Engineer: A tyrosine on a target helix stands out among the leucines of this site. The target is a RusA family crossover junction endodeoxyribonuclease from Auritidibacter ignavus, and the design is an 89-residue minibinder.

Target sequence: MTPDEILGLPEGYLSLLAQEPSIEFTVPGNPVPKGRPRVTKTGHTYTPERTLNAELAILTAYTKAGGRKHHNKTTRFTVVMIFDLDHRRRVDIDNLQKTVLDGLNKWAWADDTQVTKVHAMKRHVPKGQAKTTITIYQHDPT

Starting binder: GIEVLFVVENEEEEKAFVEKIFNRLPVAEKYMKENVKKDSEKQKELLKQFKELAKKLKKPEGSKLFFDDPEIKKIVRDLVRLFLEFLKQ

The predicted pose of the binder on its target:
Amino acid sequence: MTPDEILGLPEGYLSLLAQEPSIEFTVPGNPVPKGRPRVTKTGHTYTPERTLNAELAILTAYTKAGGRKHHNKTTRFTVVMIFDLDHRRRVDIDNLQKTVLDGLNKWAWADDTQVTKVHAMKRHVPKGQAKTTITIYQHDPT
Amino acid sequence: GIEVLFVVENEEEEKAFVEKIFNRLPVAEKYMKENVKKDSEKQKELLKQFKELAKKLKKPEGSKLFFDDPEIKKIVRDLVRLFLEFLKQ
């Protein structure tokens, strides 16, 4: 019987809880969902400015917290995301996750396939207290 | 391969998730009490440390949530580490 089975928890959860995170940081402002690409009059596609600015804000916060560029393709990552929204407009949590993963891709990890687990949460907070808290754990390959 | 993802979409689901974790720590303590080997001083020490540390753990109150409190997160991490080390003995 595994330790997780003894406690009635999902497989691997206790080992995650036992780890110290490699980094944890906060991005101020309302979480921004990944926007669909837009098309110019000449037929070129581009990412909306709001999405690009959100991705840059996430990477900026990561580097200000001491985050390093990771070049190896063997380390695996679990990412915990807490989205604090100060509005009640509908937003899909999957699109919020995409902004974070895309903002950190090729910097926090070399390849997005290195992120093997994501835990995400939306919360409602008072006006002016919106933020995103991101915690990253590193694991050896199995 | 990507493992199973979970999503907590509101405050009520977060509270239920947190309470599940807090409700499982007493199960870990009970298991350690029932499985301590008479001749293992290490297991006895780990159980003692677990009991003492568990007294410091308080459930989050009001709008203060488990994921916002680094001291509560550290205590839970240390309790889990003690439990895992006990099982290795």

How do they meet?

Analyst: Every structure and binding outcome here is a computer prediction, not a measurement. The binder's strands pair with the target strand around Ala120, while its first and third helices cover a helical patch bearing the target's Leu7, Ala18 and that tyrosine, Tyr13.

Engineer: Take that design as the current lead. With Ala28 to Ser in its first helix and Arg77 to His in its third, is it predicted to become less sticky?

Analyst: Yes, far less sticky in the prediction. Ala28 rests against target Leu7, and Arg77 lies along target Ala18, Gln19 and Glu20. The mutant has no reliable pose, so its contacts are unknown and neither replacement can be singled out.

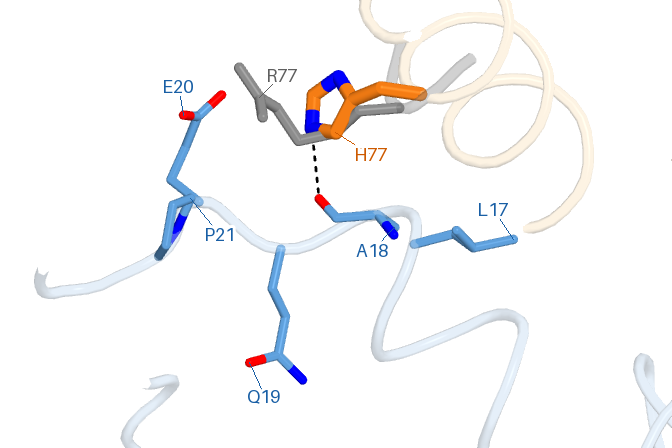
Arg77 to His near target Ala18, Gln19 and Glu20, with the old side chain gray, the new one orange and target residues blue. Throughout, dashed lines are the polar contacts of just the one model drawn; the text counts only contacts that most of the models share.

Engineer: Up, down or flat: modelled binding after Leu65 to Glu, in a loop, with Arg77 to Leu?

Analyst: Predicted sharply down. Leu65 only grazes target Arg123 in the lead, and again the mutant cannot be placed with confidence. Both mutants remove Arg77, which suggests its long side chain matters, though neither isolates it.

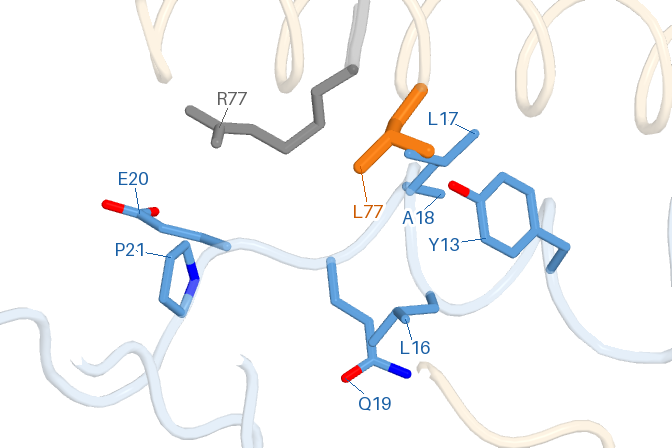
Arg77 to Leu near target Ala18, Gln19 and Glu20, with the mutant laid onto the earlier design's pose.

Engineer: Is Glu3 to Asp, in the first strand, likely to make the binder stickier?

Analyst: No, expected binding is about unchanged. Glu3 leans on target Lys117 and forms a backbone hydrogen bond with Thr116; Asp3 bonds to target Val118 instead. Backbone pairing needs no particular side chain, which may explain the tolerance.

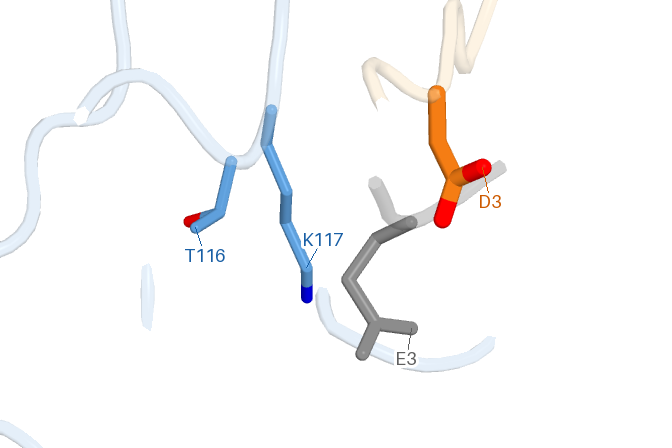
Glu3 to Asp beside target Thr116 and Lys117.

Engineer: Pick the word for predicted binding with Val27 to Pro in the first helix and Asp68 to Asn in a loop: stronger or weaker?

Analyst: Weaker, as modelled. Position 27 slips to a marginal contact with target Leu7, and neutral Asn68 loses the salt bridge to target Arg123, although binder Leu84 gains target Leu14. Either proline straining the helix or the missing charge could be responsible.

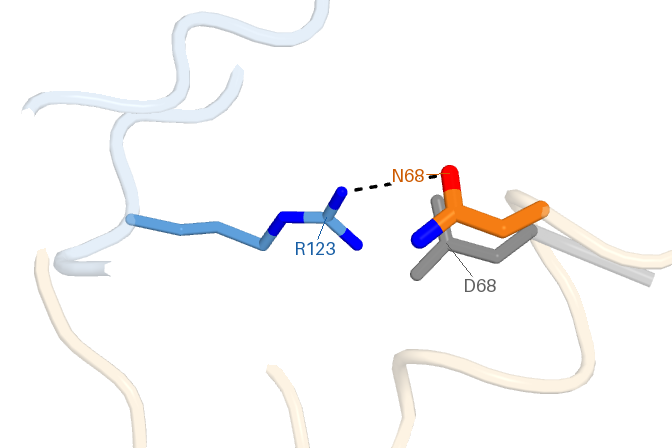
Asp68 to Asn beside target Arg123.

Engineer: With Glu3 to Ala, plus Phe6 to Leu in the second strand, does the modelled binder become less sticky?

Analyst: No, it is predicted to be about equally sticky. The replacements shed side-chain contacts with target Lys117, Tyr13 and His119. However, Ala3 pairs with the target backbone at Thr116 and Val118, Leu6 keeps the bond to Ala120, and binder Arg77 gains a salt bridge to Glu20. Backbone pairing again seems to count most here.

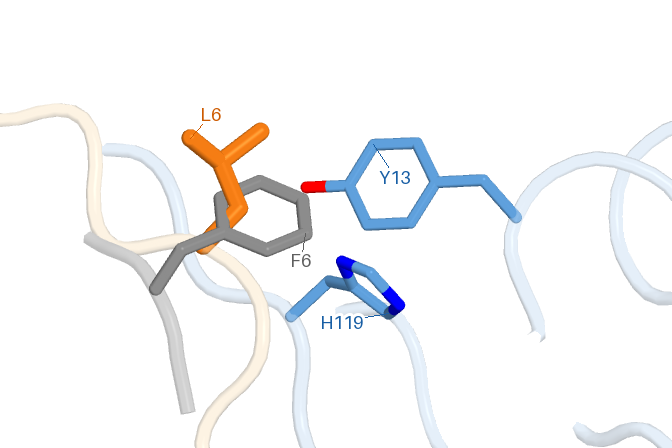
Phe6 to Leu beside target Tyr13 and His119.

Engineer: Glu9 to Val in a loop, with Lys20 to Met in the first helix: up, down or flat?

Analyst: Predicted binding is flat. Position 9 skims target Ile93 and Lys122 either way. Met20 settles against target Leu9 and Tyr13, where lysine hardly reaches Gly8 and Leu9. That gain may be offset, as binder Ile21 loses Tyr13 and binder Glu3 loses its bond to Thr116.

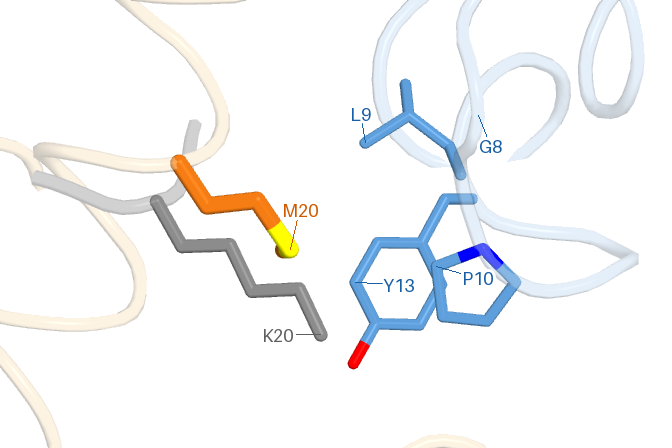
Lys20 to Met near target Gly8, Leu9, Pro10 and Tyr13.

Engineer: Are Arg24 to Ala in the first helix and Arg81 to Asn in the third likely to make it stickier?

Analyst: Yes, it is predicted to be stickier, and this mutant becomes the current lead. Ala24 gives up arginine's hydrogen bond to the target Leu7 backbone but nestles against both Leu7 and Leu9, a plausible home for a small nonpolar group. Asn81 preserves the packing and hydrogen bond at target Ala18. Binder Phe66 gains target Leu17, while Phe83 leaves target Pro3 and Leu14. The credit belongs to the pair.

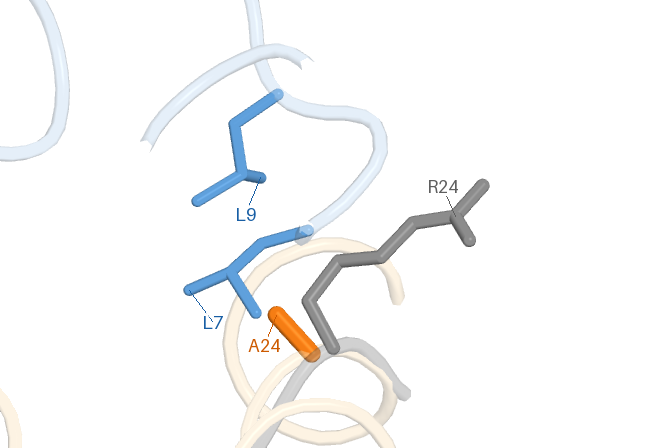
Arg24 to Ala beside target Leu7 and Leu9.

Engineer: Stronger or weaker, in the prediction, with Phe17 to Leu in the first helix?

Analyst: Far stronger, as computed, so this replacement joins the current lead. Phenylalanine touches target Tyr13 and His119; leucine keeps only Tyr13. Meanwhile binder Phe83 trades target Ile6 for Leu14. The smaller side chain may let the helices seat better, but the contacts alone don't explain so large a gain.

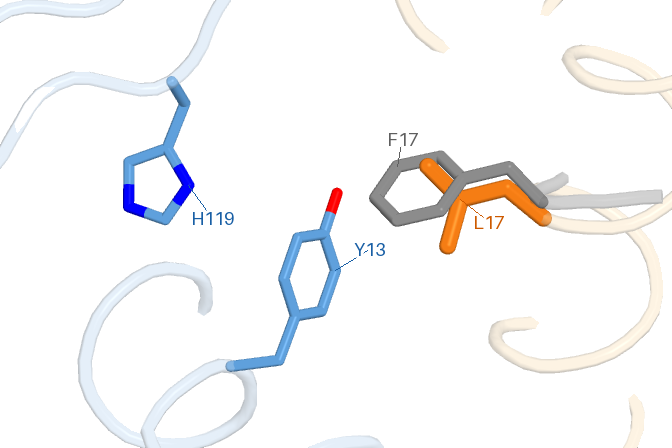
Phe17 to Leu beside target Tyr13 and His119.

Engineer: Does Val4 to Gly in the first strand, together with Asp68 to Thr, lower the expected stickiness?

Analyst: Yes, predicted binding falls steeply. Val4 only brushes target Gln97 and Val118, and glycine just Val118. Thr68 loses the salt bridge to target Arg123, and binder Ile21 and Phe66 leave target Leu17. New contacts, including a backbone hydrogen bond from binder Lys64 to Arg123, apparently cannot compensate. Either replacement could contribute.

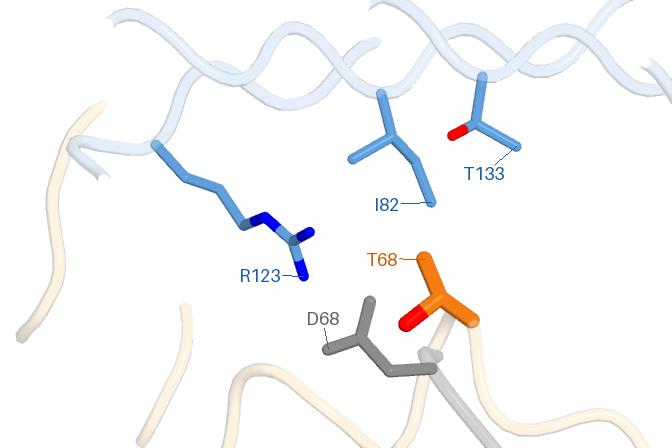
Asp68 to Thr near target Ile82, Arg123 and Thr133.

Engineer: Up, down or flat after Val80 to Ala, in the third helix?

Analyst: Computed binding stays flat, and the lead keeps valine. Val80 contacts target Leu14 and Ala18; alanine contacts target Leu17 and Ala18, and binder Val76 also reaches that leucine. The patch seems able to repack around a smaller group.

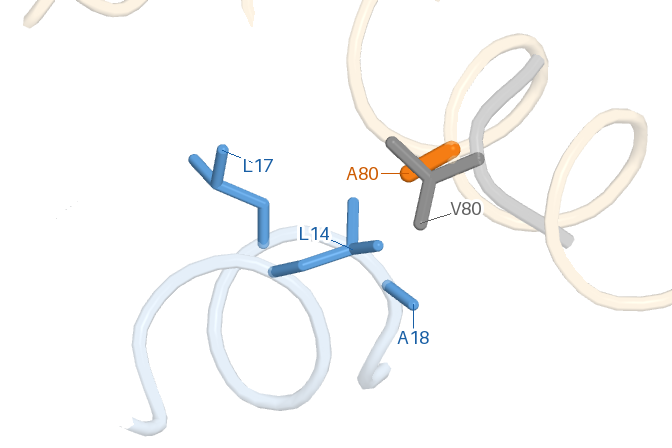
Val80 to Ala near target Leu14, Leu17 and Ala18.

Engineer: Is Asp68 to Thr alone likely to make the binder stickier?

Analyst: No, it is predicted to be far less sticky. The salt bridge to target Arg123 gives way to glancing contacts with Ile82 and Arg123, and binder Phe66 again loses target Leu17. This replacement suffices for a large loss, probably because threonine cannot match arginine's positive charge. That also fits the earlier asparagine mutant.

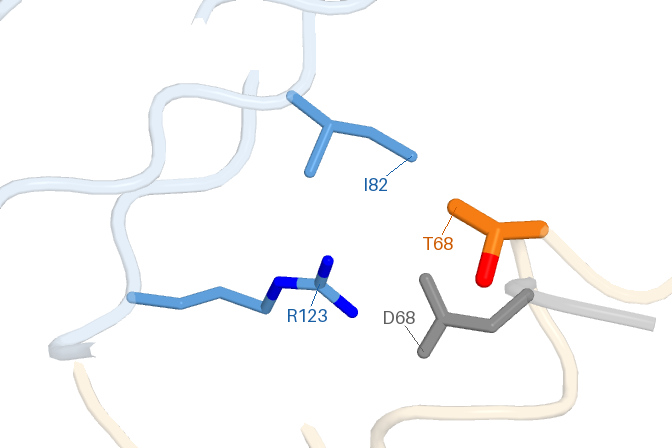
Asp68 to Thr beside target Ile82 and Arg123.

Engineer: Which word fits the loop replacement Glu9 to Trp: stronger or weaker?

Analyst: Predicted binding is much weaker. In the current lead, Glu9 forms a salt bridge with target Lys122. Tryptophan lies against target His119 and Met121 instead, and binder Ile2, Phe6 and Val7 lose target Val115, Pro10 and Ile93, respectively. Its bulk may disturb the strands. The tolerated valine mutant has a smaller side chain here and comes from a lead without that bridge.

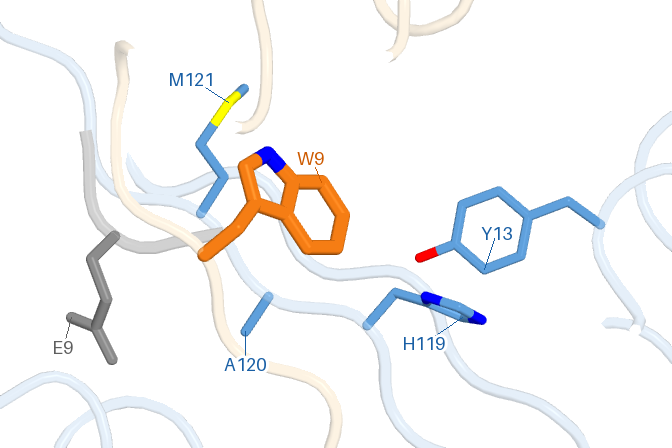
Glu9 to Trp near target Tyr13, His119, Ala120 and Met121, with the old binder laid onto the new pose.

Engineer: With Val27 to Ile in the first helix, is the binder expected to become less sticky?

Analyst: No, about equally sticky by prediction. Both branched, nonpolar side chains sit against target Leu7, and the extra carbon appears to add little.

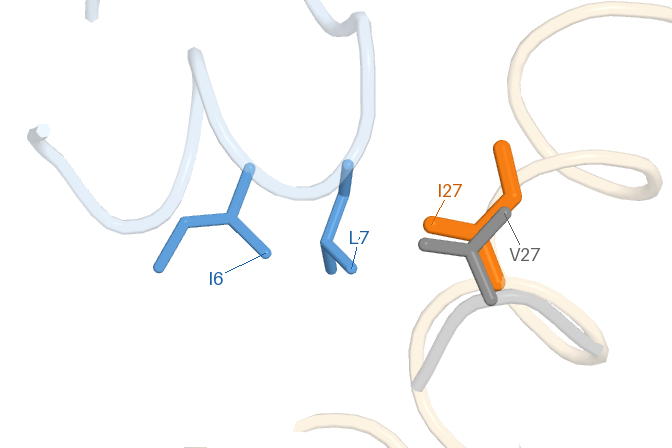
Val27 to Ile beside target Ile6 and Leu7.

Engineer: Up, down or flat for Leu5 to Tyr, between the strands, combined with Asp68 to Thr?

Analyst: Modelled binding goes far down. Leu5 touches target Lys117 and His119 and pairs with the Val118 backbone; tyrosine merely rests on Val118. The salt bridge to target Arg123 disappears again, and binder Phe66 and Phe67 lose target Leu17 and Ile82. Since Asp68 to Thr causes a large drop alone, tyrosine need not be at fault.

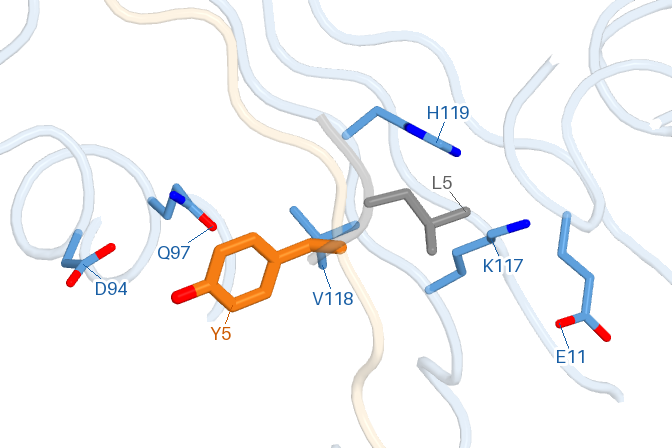
Leu5 to Tyr near target Lys117, Val118 and His119.

Engineer: Is Asn81 to Trp, in the third helix, likely to add stickiness?

Analyst: No, expected binding is far weaker. Asn81 fits against target Ala18 and hydrogen-bonds to its backbone. Tryptophan scarcely meets it, although binder Arg77 gains target Leu17. The large ring presumably cannot adopt the geometry that bond requires.

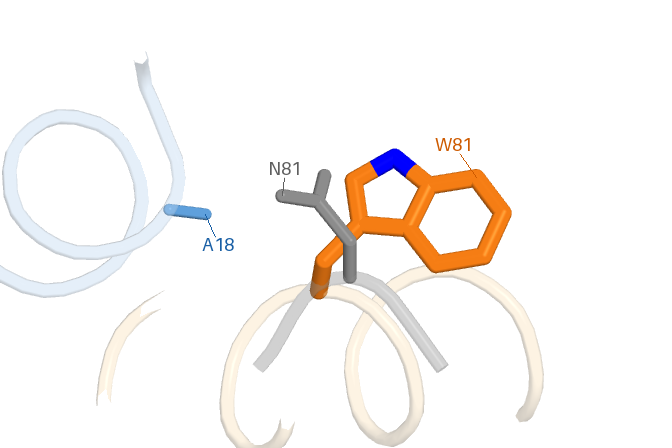
Asn81 to Trp beside target Ala18.

Engineer: And Asn81 to Asp: stronger or weaker?

Analyst: Much weaker in the prediction. Aspartate loses the hydrogen bond and most contact with target Ala18, and binder Arg77 leaves target Gln19 and Glu20. Aspartate matches asparagine in size but cannot donate a hydrogen bond to a backbone carbonyl. Arginine and asparagine both can, so a well-placed donor seems important.

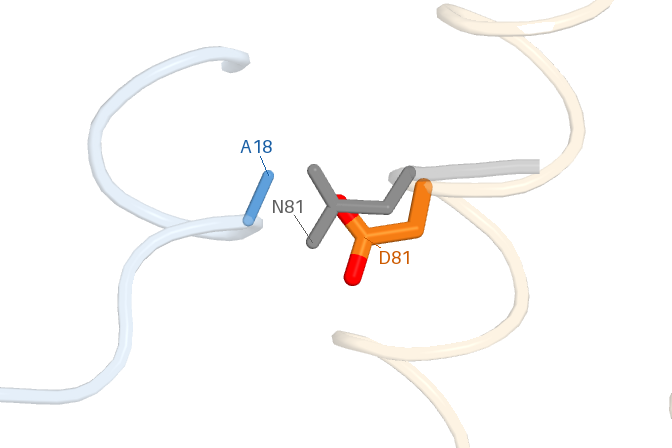
Asn81 to Asp beside target Ala18.

Engineer: Does the loop replacement Leu65 to Tyr make the modelled binder less sticky?

Analyst: No, predicted stickiness is about equal. Neither side chain makes lasting contact with the target, which probably explains it. Binder Glu9 picks up target Ile93 without evident benefit.

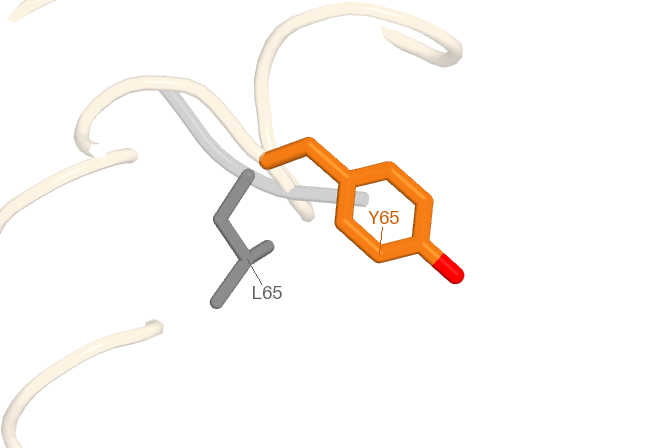
Leu65 to Tyr, with no target residue close enough to be drawn.

Engineer: Up, down or flat after Ile21 to Trp, in the first helix?

Analyst: Computed binding is sharply down. Ile21 sits against target Tyr13 and Leu17; tryptophan exchanges Tyr13 for Leu9. Despite gains elsewhere, binder Phe6 loses target Pro10 and Ala24 loses target Leu7. The ring may be too large to fit without displacing its neighbours.

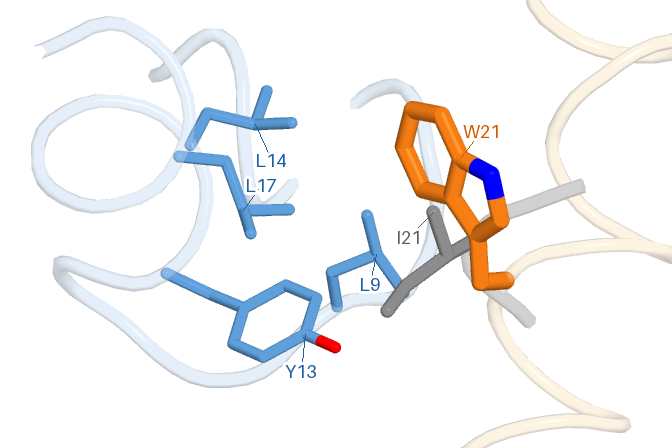
Ile21 to Trp among target Leu9, Tyr13, Leu14 and Leu17.

Engineer: Is Ile2 to Pro in the first strand, with Leu5 to Tyr, likely to make the binder stickier?

Analyst: No, predicted binding is about unchanged, so the current lead stands. Pro2 keeps target Val115 and Val118 but drops Lys117. Tyr5 again trades leucine's contacts for packing against target Val118, while binder Phe6 takes over the backbone bond to that residue, possibly compensating.

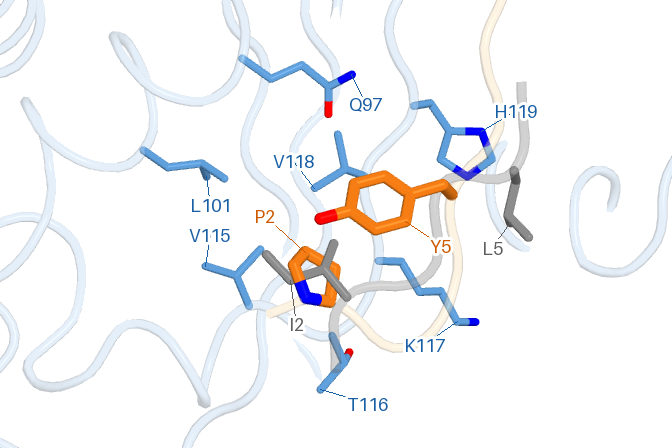
Ile2 to Pro and Leu5 to Tyr near target Val115, Lys117, Val118 and His119.

Engineer: Which design comes out best overall?

Analyst: The one carrying Phe17 to Leu, Arg24 to Ala and Arg81 to Asn. Its predicted binding is far better than the starting design's, and its interface is modelled with confidence.

Final binder: GIEVLFVVENEEEEKALVEKIFNALPVAEKYMKENVKKDSEKQKELLKQFKELAKKLKKPEGSKLFFDDPEIKKIVRDLVNLFLEFLKQ

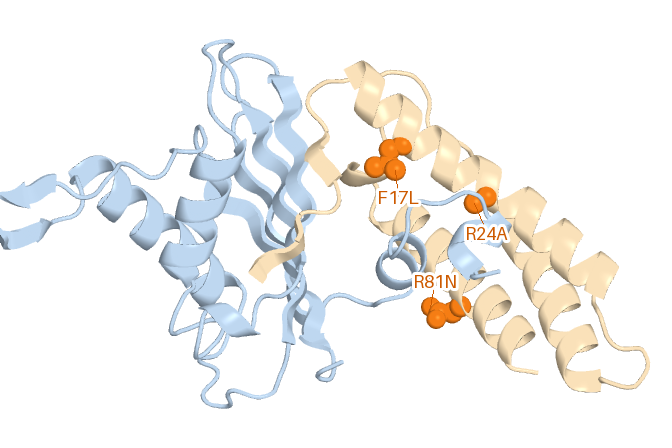
The whole final complex, with the target pale blue, the binder pale orange and side chains that differ from the start as orange spheres.

Engineer: What does this target want from a binder?

Analyst: The predictions favor backbone pairing along target Thr116 to Lys122, through binder positions 3, 5, 6 and 8, with some freedom in the side chains at 3, 5 and 6. They also favor specific polar partners: acidic Asp68 for target Arg123, a hydrogen-bond donor such as Asn81 for the target Ala18 backbone, and, less certainly, Glu9 for target Lys122 and Arg77 along target Ala18 to Glu20.

Against the target's Leu7, Leu9 and Tyr13, they favor modest nonpolar side chains: leucine at binder position 17, isoleucine at 21, valine or isoleucine at 27, and alanine at 24, though its benefit appears only alongside Asn81. They argue against tryptophan at 9, 21 or 81, aspartate at 81, and losing the negative charge at 68.